Side-chain chemistry of a minibinder against a Paar repeat-containing protein

The site on this Paar repeat-containing protein poses a mixed chemical problem. Much of it consists of loops that present aromatic rings, prolines and backbone groups, while neighbouring helices contribute glutamates. A binder has to cover the nonpolar surfaces without burying polar groups that have no partner.

Target sequence: MKNKNVKAFLDTLAKAEGGDYHAKYGFGWARGNWAFTDESTHPGAGFGGKTTASGRYQITIASWRDNCITAMGLSDFSPKTQDLTAIEILRKVRAIDPIVNGDIQDAIHKASGRWEALPLGPGQANRPLGGHPSGQPYTPYEEVVTNYKSFGGTTK

Starting binder, 85 residues: DLEYFYSLVEEFNKLATEISQKKEITKEDLKDLINLFIKAVKAFLELHEKEPDLPPEVIAYYIKFVQRGSNNIGFLINKKIAQNQ

In silico complex, binder last:
């Protein structure tokens, strides 16, 4: 990881998502073993048999296909590939420049379009998820910024 | 019931956000938030006892609430402690 703000933002995402490099959806909580060891590909569905959010940044198999295989020509799911895939997702939502420049409010807002654990901005909830009568739990804005700074991130 | 549990989680999120925006966090703010968290957890446990075969997405919602809510409580406790420094 070349940029300290990008590293801090990835650490912030991991904390907000409760992710781990070897996590399947449900890691550390539901009955059953929701971890994987085979890093040669995306591990697929976890808890419940439908949801595929996996790894440190809880990347779905569909997002992995788009942002890892298609975008970068990689086909594994090692820790390095997970980091690169998350960075490519951030690049697609135009969050990389705000992160590098320390415009943390803009960075969080842009990333919130891909990670429902993040709020839209100060005093705001996360993005609505279709079909759900109430919003998903999320990390409030001030906590996200504090975590980012604690991981070494700078703000402008 | 499920809607009651969801309403407590929404109430928790709203309260946590309001407290996080205050210039001075009080002991009563933290007590209110912790009590609401416990109330939501208890509501879920009662729901699960009555309906042991809850859909996986409901179980996932609950566990995400516990994870993110406990992180937020810890964050606000630390912020209050820093005020007294």
């Amino acid at each position: 990881m070349k940029n300290k703000n990008v590293k801090a933002f990835l650490d912030t995402l991991a904390k907000a998502e409760g992710g781990d490099y070897h996590a399947k959806y449900g890691f550390g909580w539901a009955r059953g073993n929701w971890a994987f060891t085979d890093e040669s590909t995306h591990p697929g569905a976890g808890f419940g048999g439908k949801t595929t959010a996996s790894g440190r940044y809880q990347i779905t198999i569909a997002s992995w296909r788009d942002n890892c295989i298609t975008a970068m020509g990689l086909s594994d799911f090692s820790p390095k590939t997970q980091d690169l895939t998350a960075i490519e997702i951030l690049r697609k939502v135009r969050a990389i420049d705000p992160i590098v420049n320390g415009d943390i409010q803009d960075a969080i807002h842009k990333a919130s379009g891909r990670w429902e654990a993040l709020p839209l901005g100060p005093g705001q909830a996360n993005r609505p998820l279709g079909g759900h009568p109430s919003g998903q739990p999320y990390t409030p804005y001030e906590e996200v910024v504090t975590n980012y700074k604690s991981f070494g991130g700078t703000t402008k | 019931d499920l809607e009651y549990f969801y309403s407590l989680v929404e109430e928790f999120n709203k309260l946590a956000t309001e407290i996080s925006q205050k210039k001075e966090i009080t002991k009563e703010d933290l007590k209110d938030l912790i009590n609401l968290f416990i109330k939501a957890v208890k509501a879920f446990l009662e729901l699960h006892e009555k309906e042991p075969d809850l859909p996986p997405e409901v179980i996932a919602y609950y566990i995400k609430f516990v994870q993110r809510g406990s992180n937020n409580i810890g964050f606000l406790i630390n912020k209050k402690i820093a005020q007294n420094q």

All structures and outcomes here are predictions from a structural model, and none has been verified by measurement. The binder meets the target with helices 1 and 3. Each mutant carries one replacement in the binder and is compared with the current lead, the best design so far, which is initially the starting sequence.

Mutant 1. F75L replaces a helix 3 ring that lies against target Glu142, Glu143 and Thr146. Think of F75L as a large downgrade to predicted binding. The model cannot place this mutant reliably, so its contacts are unknown. Leucine is also nonpolar, which suggests that the ring's size or flat shape matters.

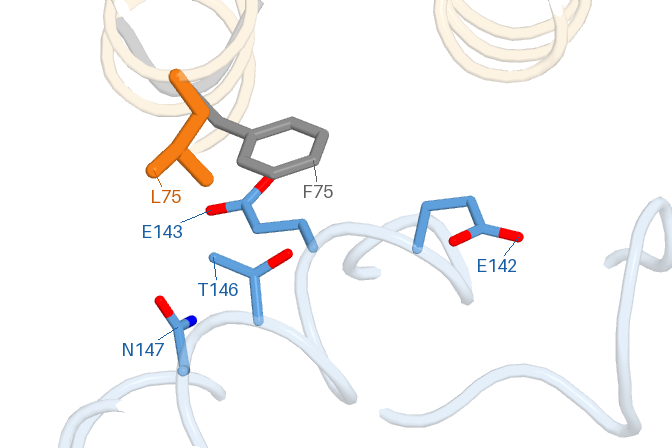
F75L near target Glu142, Glu143 and Thr146, with the old side chain gray, the new one orange and target residues blue. The close-ups each come from a single predicted structure, whose polar contacts are dashed; some don't hold up in repeat predictions, and the text doesn't count them.

Mutant 2. N71K changes a helix 3 asparagine that only grazes target Lys15 and Glu143. In the model, the change seems to do little. Lysine stays just as peripheral, which probably explains the tolerance. Elsewhere, binder Lys64 gains contact with target Tyr25, while binder Arg68 loses its hydrogen bond to target Ala16.

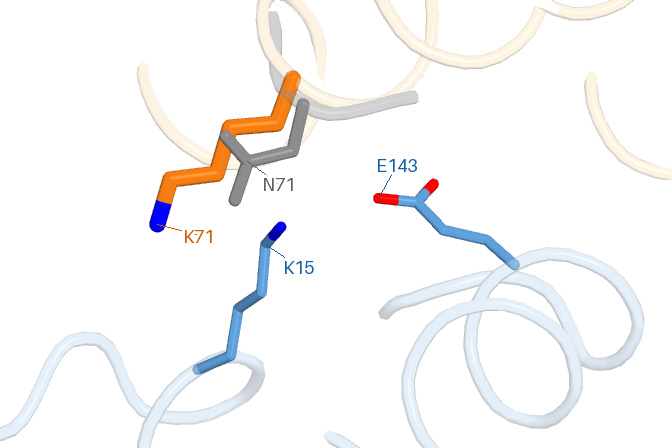
N71K beside target Lys15 and Glu143.

Mutant 3. F75N puts a small amide in place of the ring covering target Glu142, Glu143 and Thr146. Once it is introduced, the binder is predicted to become weaker. No dependable arrangement emerges, but asparagine presumably cannot cover the same surface.

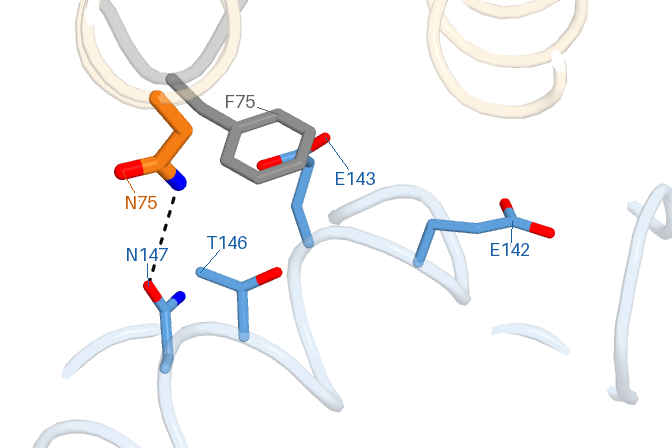
F75N beside target Glu142, Glu143 and Thr146.

Mutant 4. F75H exchanges the same phenyl ring, on target Glu142, Glu143 and Thr146, for an imidazole. The resulting complex is predicted to hold together far less tightly than the current lead's. Its geometry is uncertain, but a smaller, more polar aromatic ring is apparently no substitute.

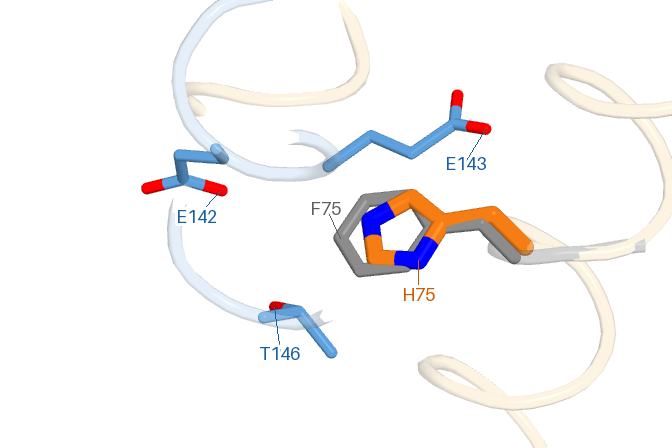
F75H beside target Glu142, Glu143 and Thr146.

Mutant 5. I59F enlarges a helix 3 residue resting on target Phe47. Think of I59F as neutral for predicted binding. The new ring reaches both Phe47 and Trp29 of the target, while binder Tyr6 loses contact with target His132. Touching more of the target locally need not improve the whole interface.

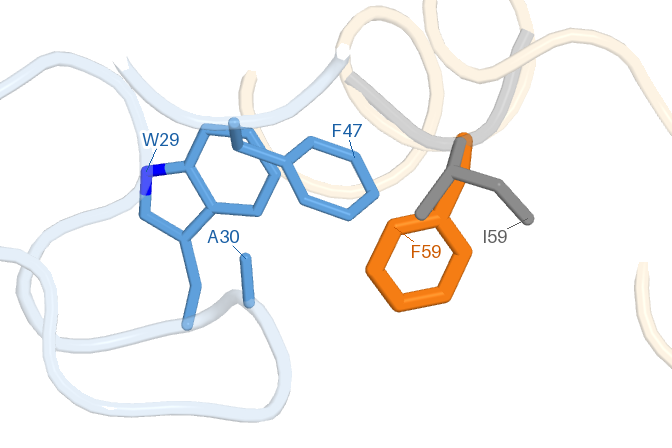
I59F near target Trp29, Ala30 and Phe47.

Mutant 6. E10T removes a negative charge from helix 1, where the glutamate skims target Pro133 and Ser134. The change seems to do next to nothing for modelled binding. Threonine only brushes Ser134, and binder Arg68 loses its salt bridge to target Glu116. Removing the acid appears to offer little by itself.

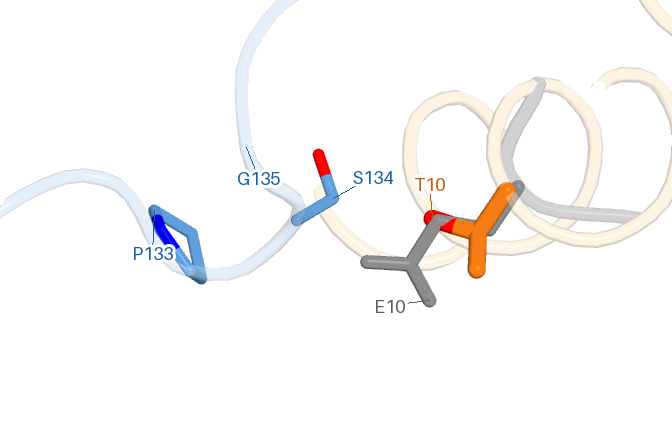
E10T near target Pro133, Ser134 and Gly135.

Mutant 7. Q67F replaces a helix 3 glutamine at the fringe of target Glu17 and Gly18. With it in place, the binder is predicted to be neither tighter nor weaker. The ring settles on Gly18, but binder Tyr6 leaves target His132 and binder Arg68 loses its salt bridge to target Glu116, so gains and losses may cancel.

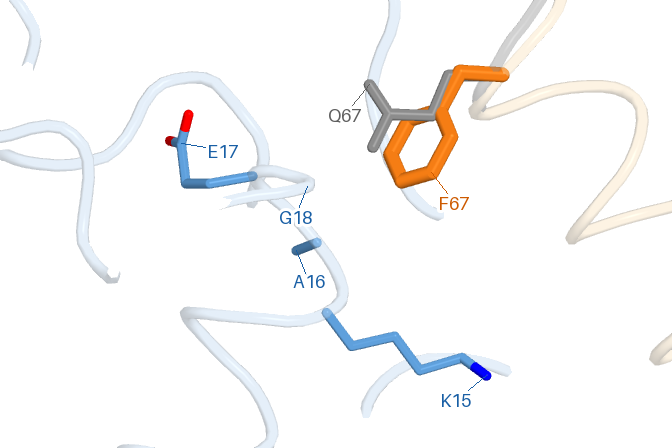
Q67F near target Glu17 and Gly18.

Mutant 8. Q67R places a positive charge where that glutamine lightly touches target Glu17 and Gly18. The modelled complex is about as tight as the current lead's. Arginine hydrogen-bonds to the backbone of Glu17 without forming a salt bridge, and this bond may merely replace one to water.

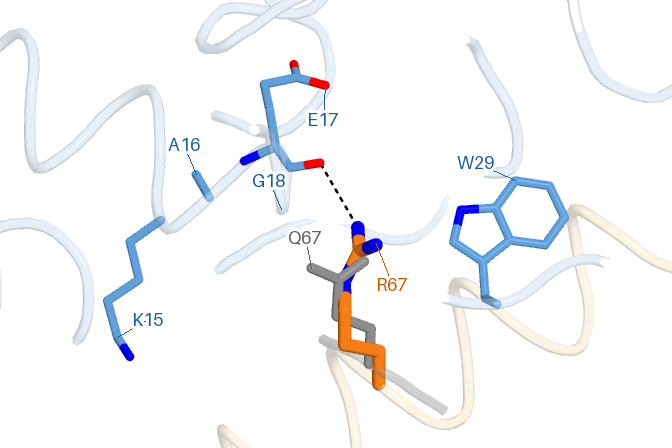
Q67R near target Glu17, Gly18 and Trp29.

Mutant 9. Y6W enlarges a helix 1 ring that sits against target His132 and Pro133. Think of Y6W as a severe downgrade to expected binding. The model finds no trustworthy placement, possibly because the bulkier indole does not fit against this loop.

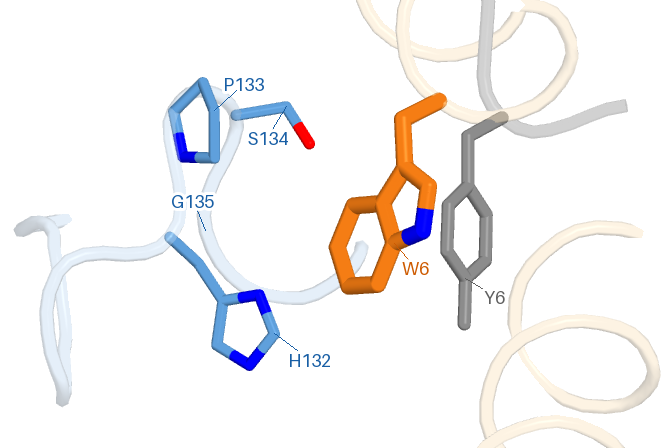
Y6W beside target His132, Pro133 and Ser134.

Mutant 10. E10K reverses the charge of the glutamate that skims target Pro133 and Ser134. The change seems to help predicted binding greatly, and this mutant becomes the current lead. Lys10 lies against Ser134, and binder Ser20 and Gln21 reach target Glu142 and Gly123 respectively, although binder Arg68 loses contacts with target Glu116 and Tyr138. Since threonine is neutral here, the gain plausibly comes from lysine's reach or its positive charge near a glutamate-rich site.

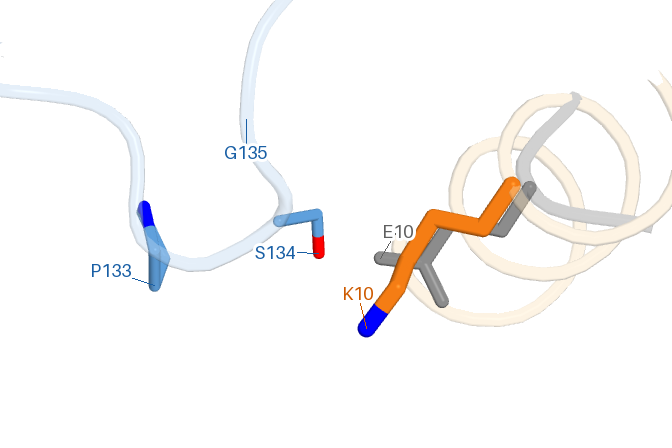
E10K near target Pro133, Ser134 and Gly135.

Mutant 11. A16W puts a large ring on helix 1, where alanine just reaches target Pro140. Once it is introduced, the binder is expected to be much weaker. The bound arrangement is unresolved; crowding is a reasonable guess, since light contact does not guarantee spare room.

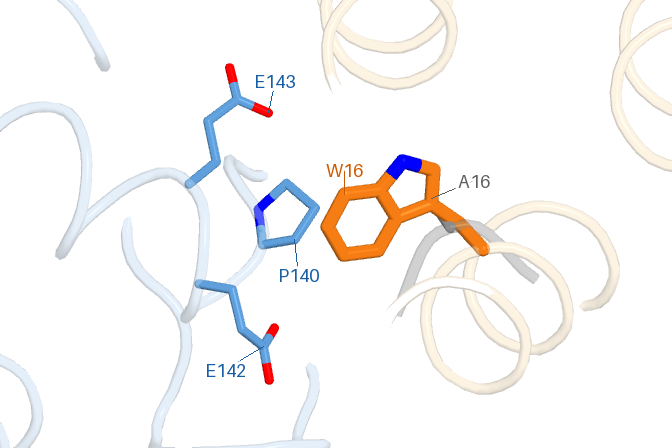
A16W near target Pro140, Glu142 and Glu143.

Mutant 12. K64H replaces a helix 3 lysine that, in the current lead, rests on target Tyr25. The computed complex is far less tight than the lead's. Yet histidine keeps that contact, hydrogen-bonds to Tyr25 and touches target Trp29. These contacts do not explain the loss, though the missing positive charge may contribute.

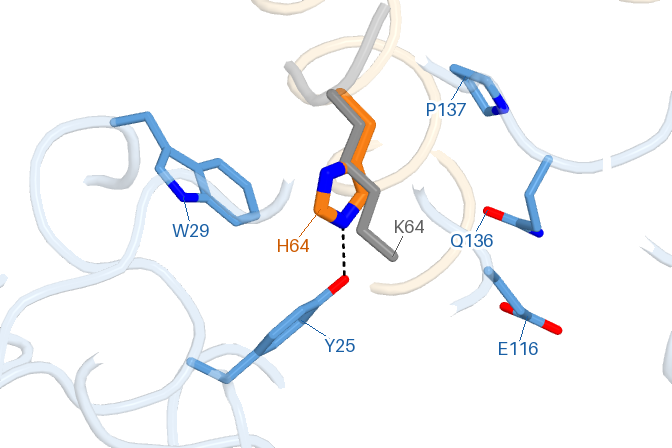
K64H among target Tyr25, Trp29, Glu116 and Gln136.

Mutant 13. F65W expands a helix 3 ring in marginal contact with target Pro137. Think of F65W as a major downgrade to computed binding. Tryptophan engages Pro137 no better. Some contacts form elsewhere, but binder Asn13 and Ser20 lose their packing on target Tyr138 and Glu142 respectively, so the added bulk may displace helix 1.

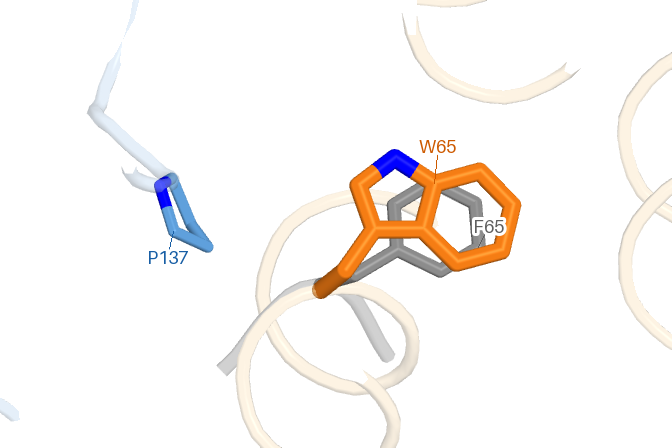
F65W beside target Pro137.

Mutant 14. Y61G removes a helix 3 side chain that lies against target His132, Gln136 and Pro137 and hydrogen-bonds to the backbone of target Gly135. The change seems to hurt predicted binding badly. Only a faint contact with Pro137 remains, and binder Ile59 comes off target Phe47. The tyrosine probably anchors this loop, and glycine may also loosen the helix.

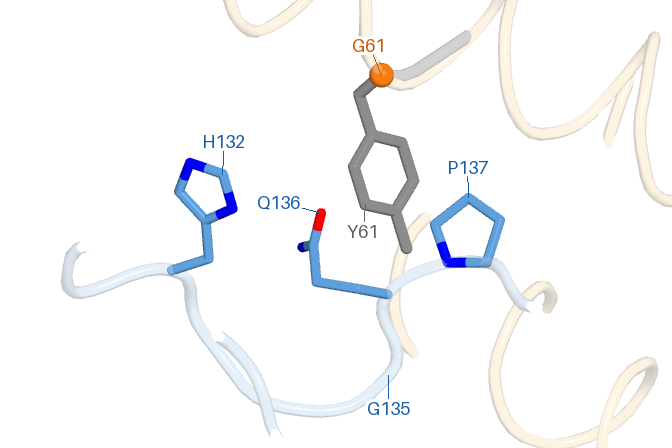
Y61G among target His132, Gly135, Gln136 and Pro137.

Mutant 15. A60G removes a helix 3 methyl group that touches target Tyr25 and Trp29. Once it is introduced, the binder is predicted to become tighter, and A60G joins E10K in the current lead. Gly60 hardly meets Tyr25, but binder Ile59 now reaches Trp29, while binder Lys10 loses its packing on target Ser134. Losing the methyl may let the target's aromatic rings settle closer to the helix.

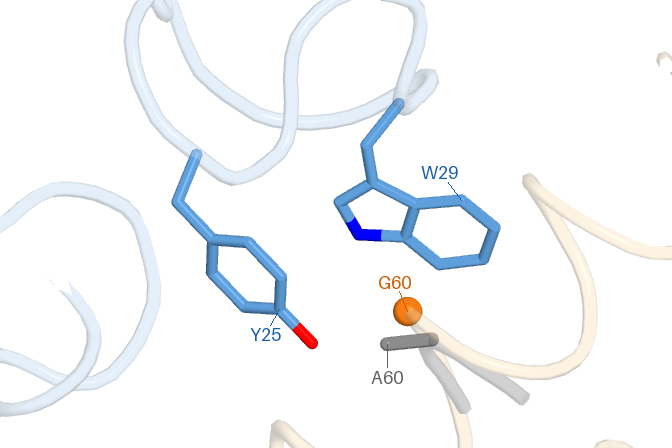
A60G beside target Tyr25 and Trp29.

Mutant 16. R68K replaces a helix 3 arginine with many target partners: salt bridges to Glu17 and Glu116, hydrogen bonds to the Ala16 and Pro137 backbones, and packing against Ala117 and Pro137. The predicted complex is about as tight as the current lead's, which stays. Lysine keeps the packing and the bond to target Ala16 and adds target Tyr138, but forms neither salt bridge. A long, positive side chain may be sufficient.

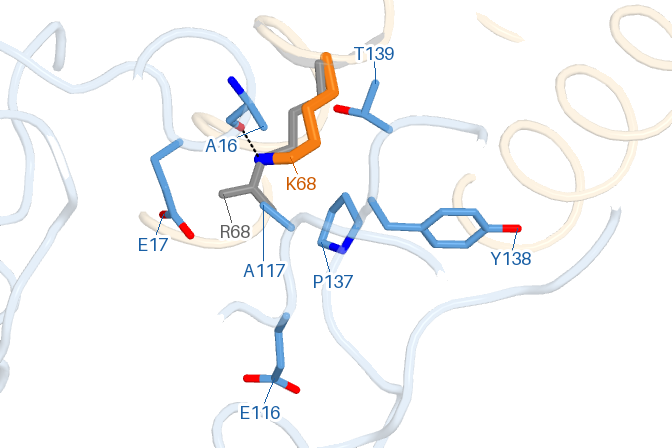
R68K among target Ala16, Glu17, Glu116, Pro137 and Tyr138.

Mutant 17. N72T changes a helix 3 asparagine that rests on target Pro140 and hydrogen-bonds to target Glu143. Think of N72T as an upgrade to predicted binding; it is carried into the current lead. Threonine keeps both interactions, while binder Val9 and Phe65 close onto target Pro137. The benefit may therefore come from better seating of both helices.

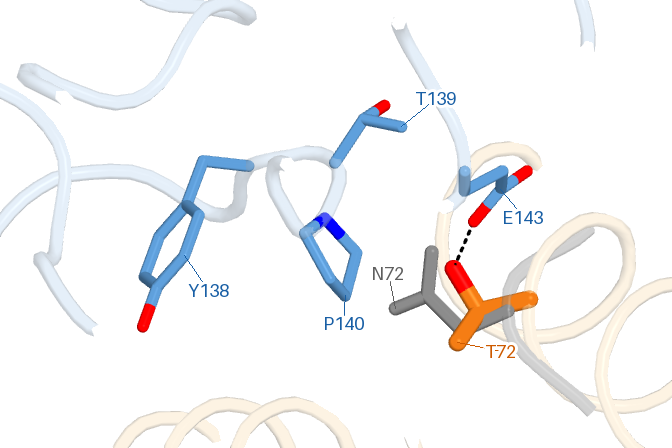
N72T near target Pro140 and Glu143.

Mutant 18. A16K lengthens the helix 1 alanine that grazes target Pro140. In the model, the change seems to hurt binding. Lysine lies along target Tyr138 and Pro140 and hydrogen-bonds to the Tyr138 backbone. However, binder Asn13 loses its own bond to that backbone, and binder Val9 and Phe65 come off target Pro137. As with tryptophan, a larger residue here probably disturbs the surrounding fit.

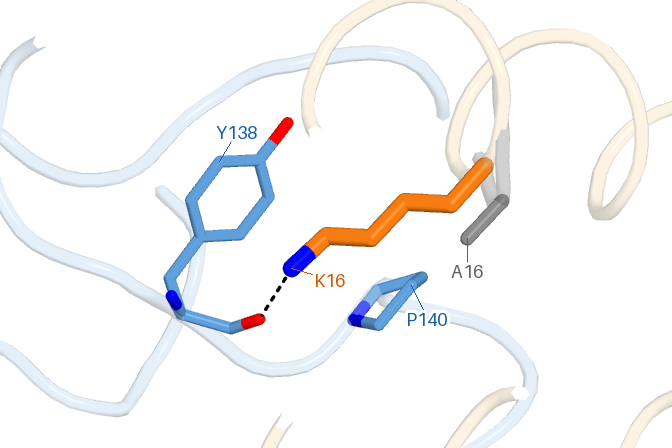
A16K beside target Tyr138 and Pro140.

The best design of the series is mutant 17, which combines E10K, A60G and N72T. It is predicted to bind far better than the start, and its interface is modelled with confidence.

Final sequence: DLEYFYSLVKEFNKLATEISQKKEITKEDLKDLINLFIKAVKAFLELHEKEPDLPPEVIGYYIKFVQRGSNTIGFLINKKIAQNQ

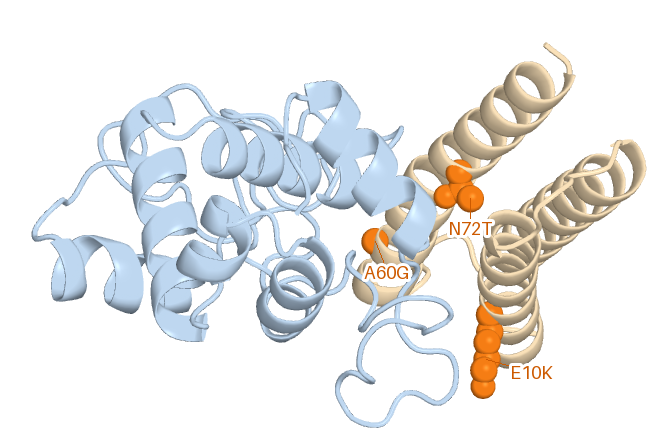
The final complex, with the target pale blue, the binder pale orange and the replacements E10K, A60G and N72T as orange spheres.

The predictions favor a binder that grips the target loop from His132 to Pro140 with both helices. On binder helix 1, this means tyrosine at 6, lysine at 10 and a small residue at 16, with Asn13 and Thr17 hydrogen-bonding to target Tyr138. On helix 3, it means tyrosine at 61 and phenylalanine at 65 against target Pro137, and threonine at 72 against target Pro140 and Glu143.

Long, positive side chains are favored at binder positions 64 and 68, which pair with target Glu116 and Glu17 respectively in the final model: lysine at 64, and arginine or lysine at 68. At one end of helix 3, binder Pro56, Ile59, Tyr62 and Ile63 cover the target's Trp29 and Phe47 patch, with glycine preferred at 60. At the other, binder Phe75 lays a broad nonpolar ring on the target helix. Binder positions 59, 67 and 71 tolerate the replacements tried.

The predictions disfavor tryptophan at binder positions 6, 16 and 65, lysine at 16, histidine at 64, loss of the side chain at 61, and smaller or more polar residues at 75. They also favor judging a replacement by the whole interface, because a side chain can gain contacts while the design loses predicted affinity.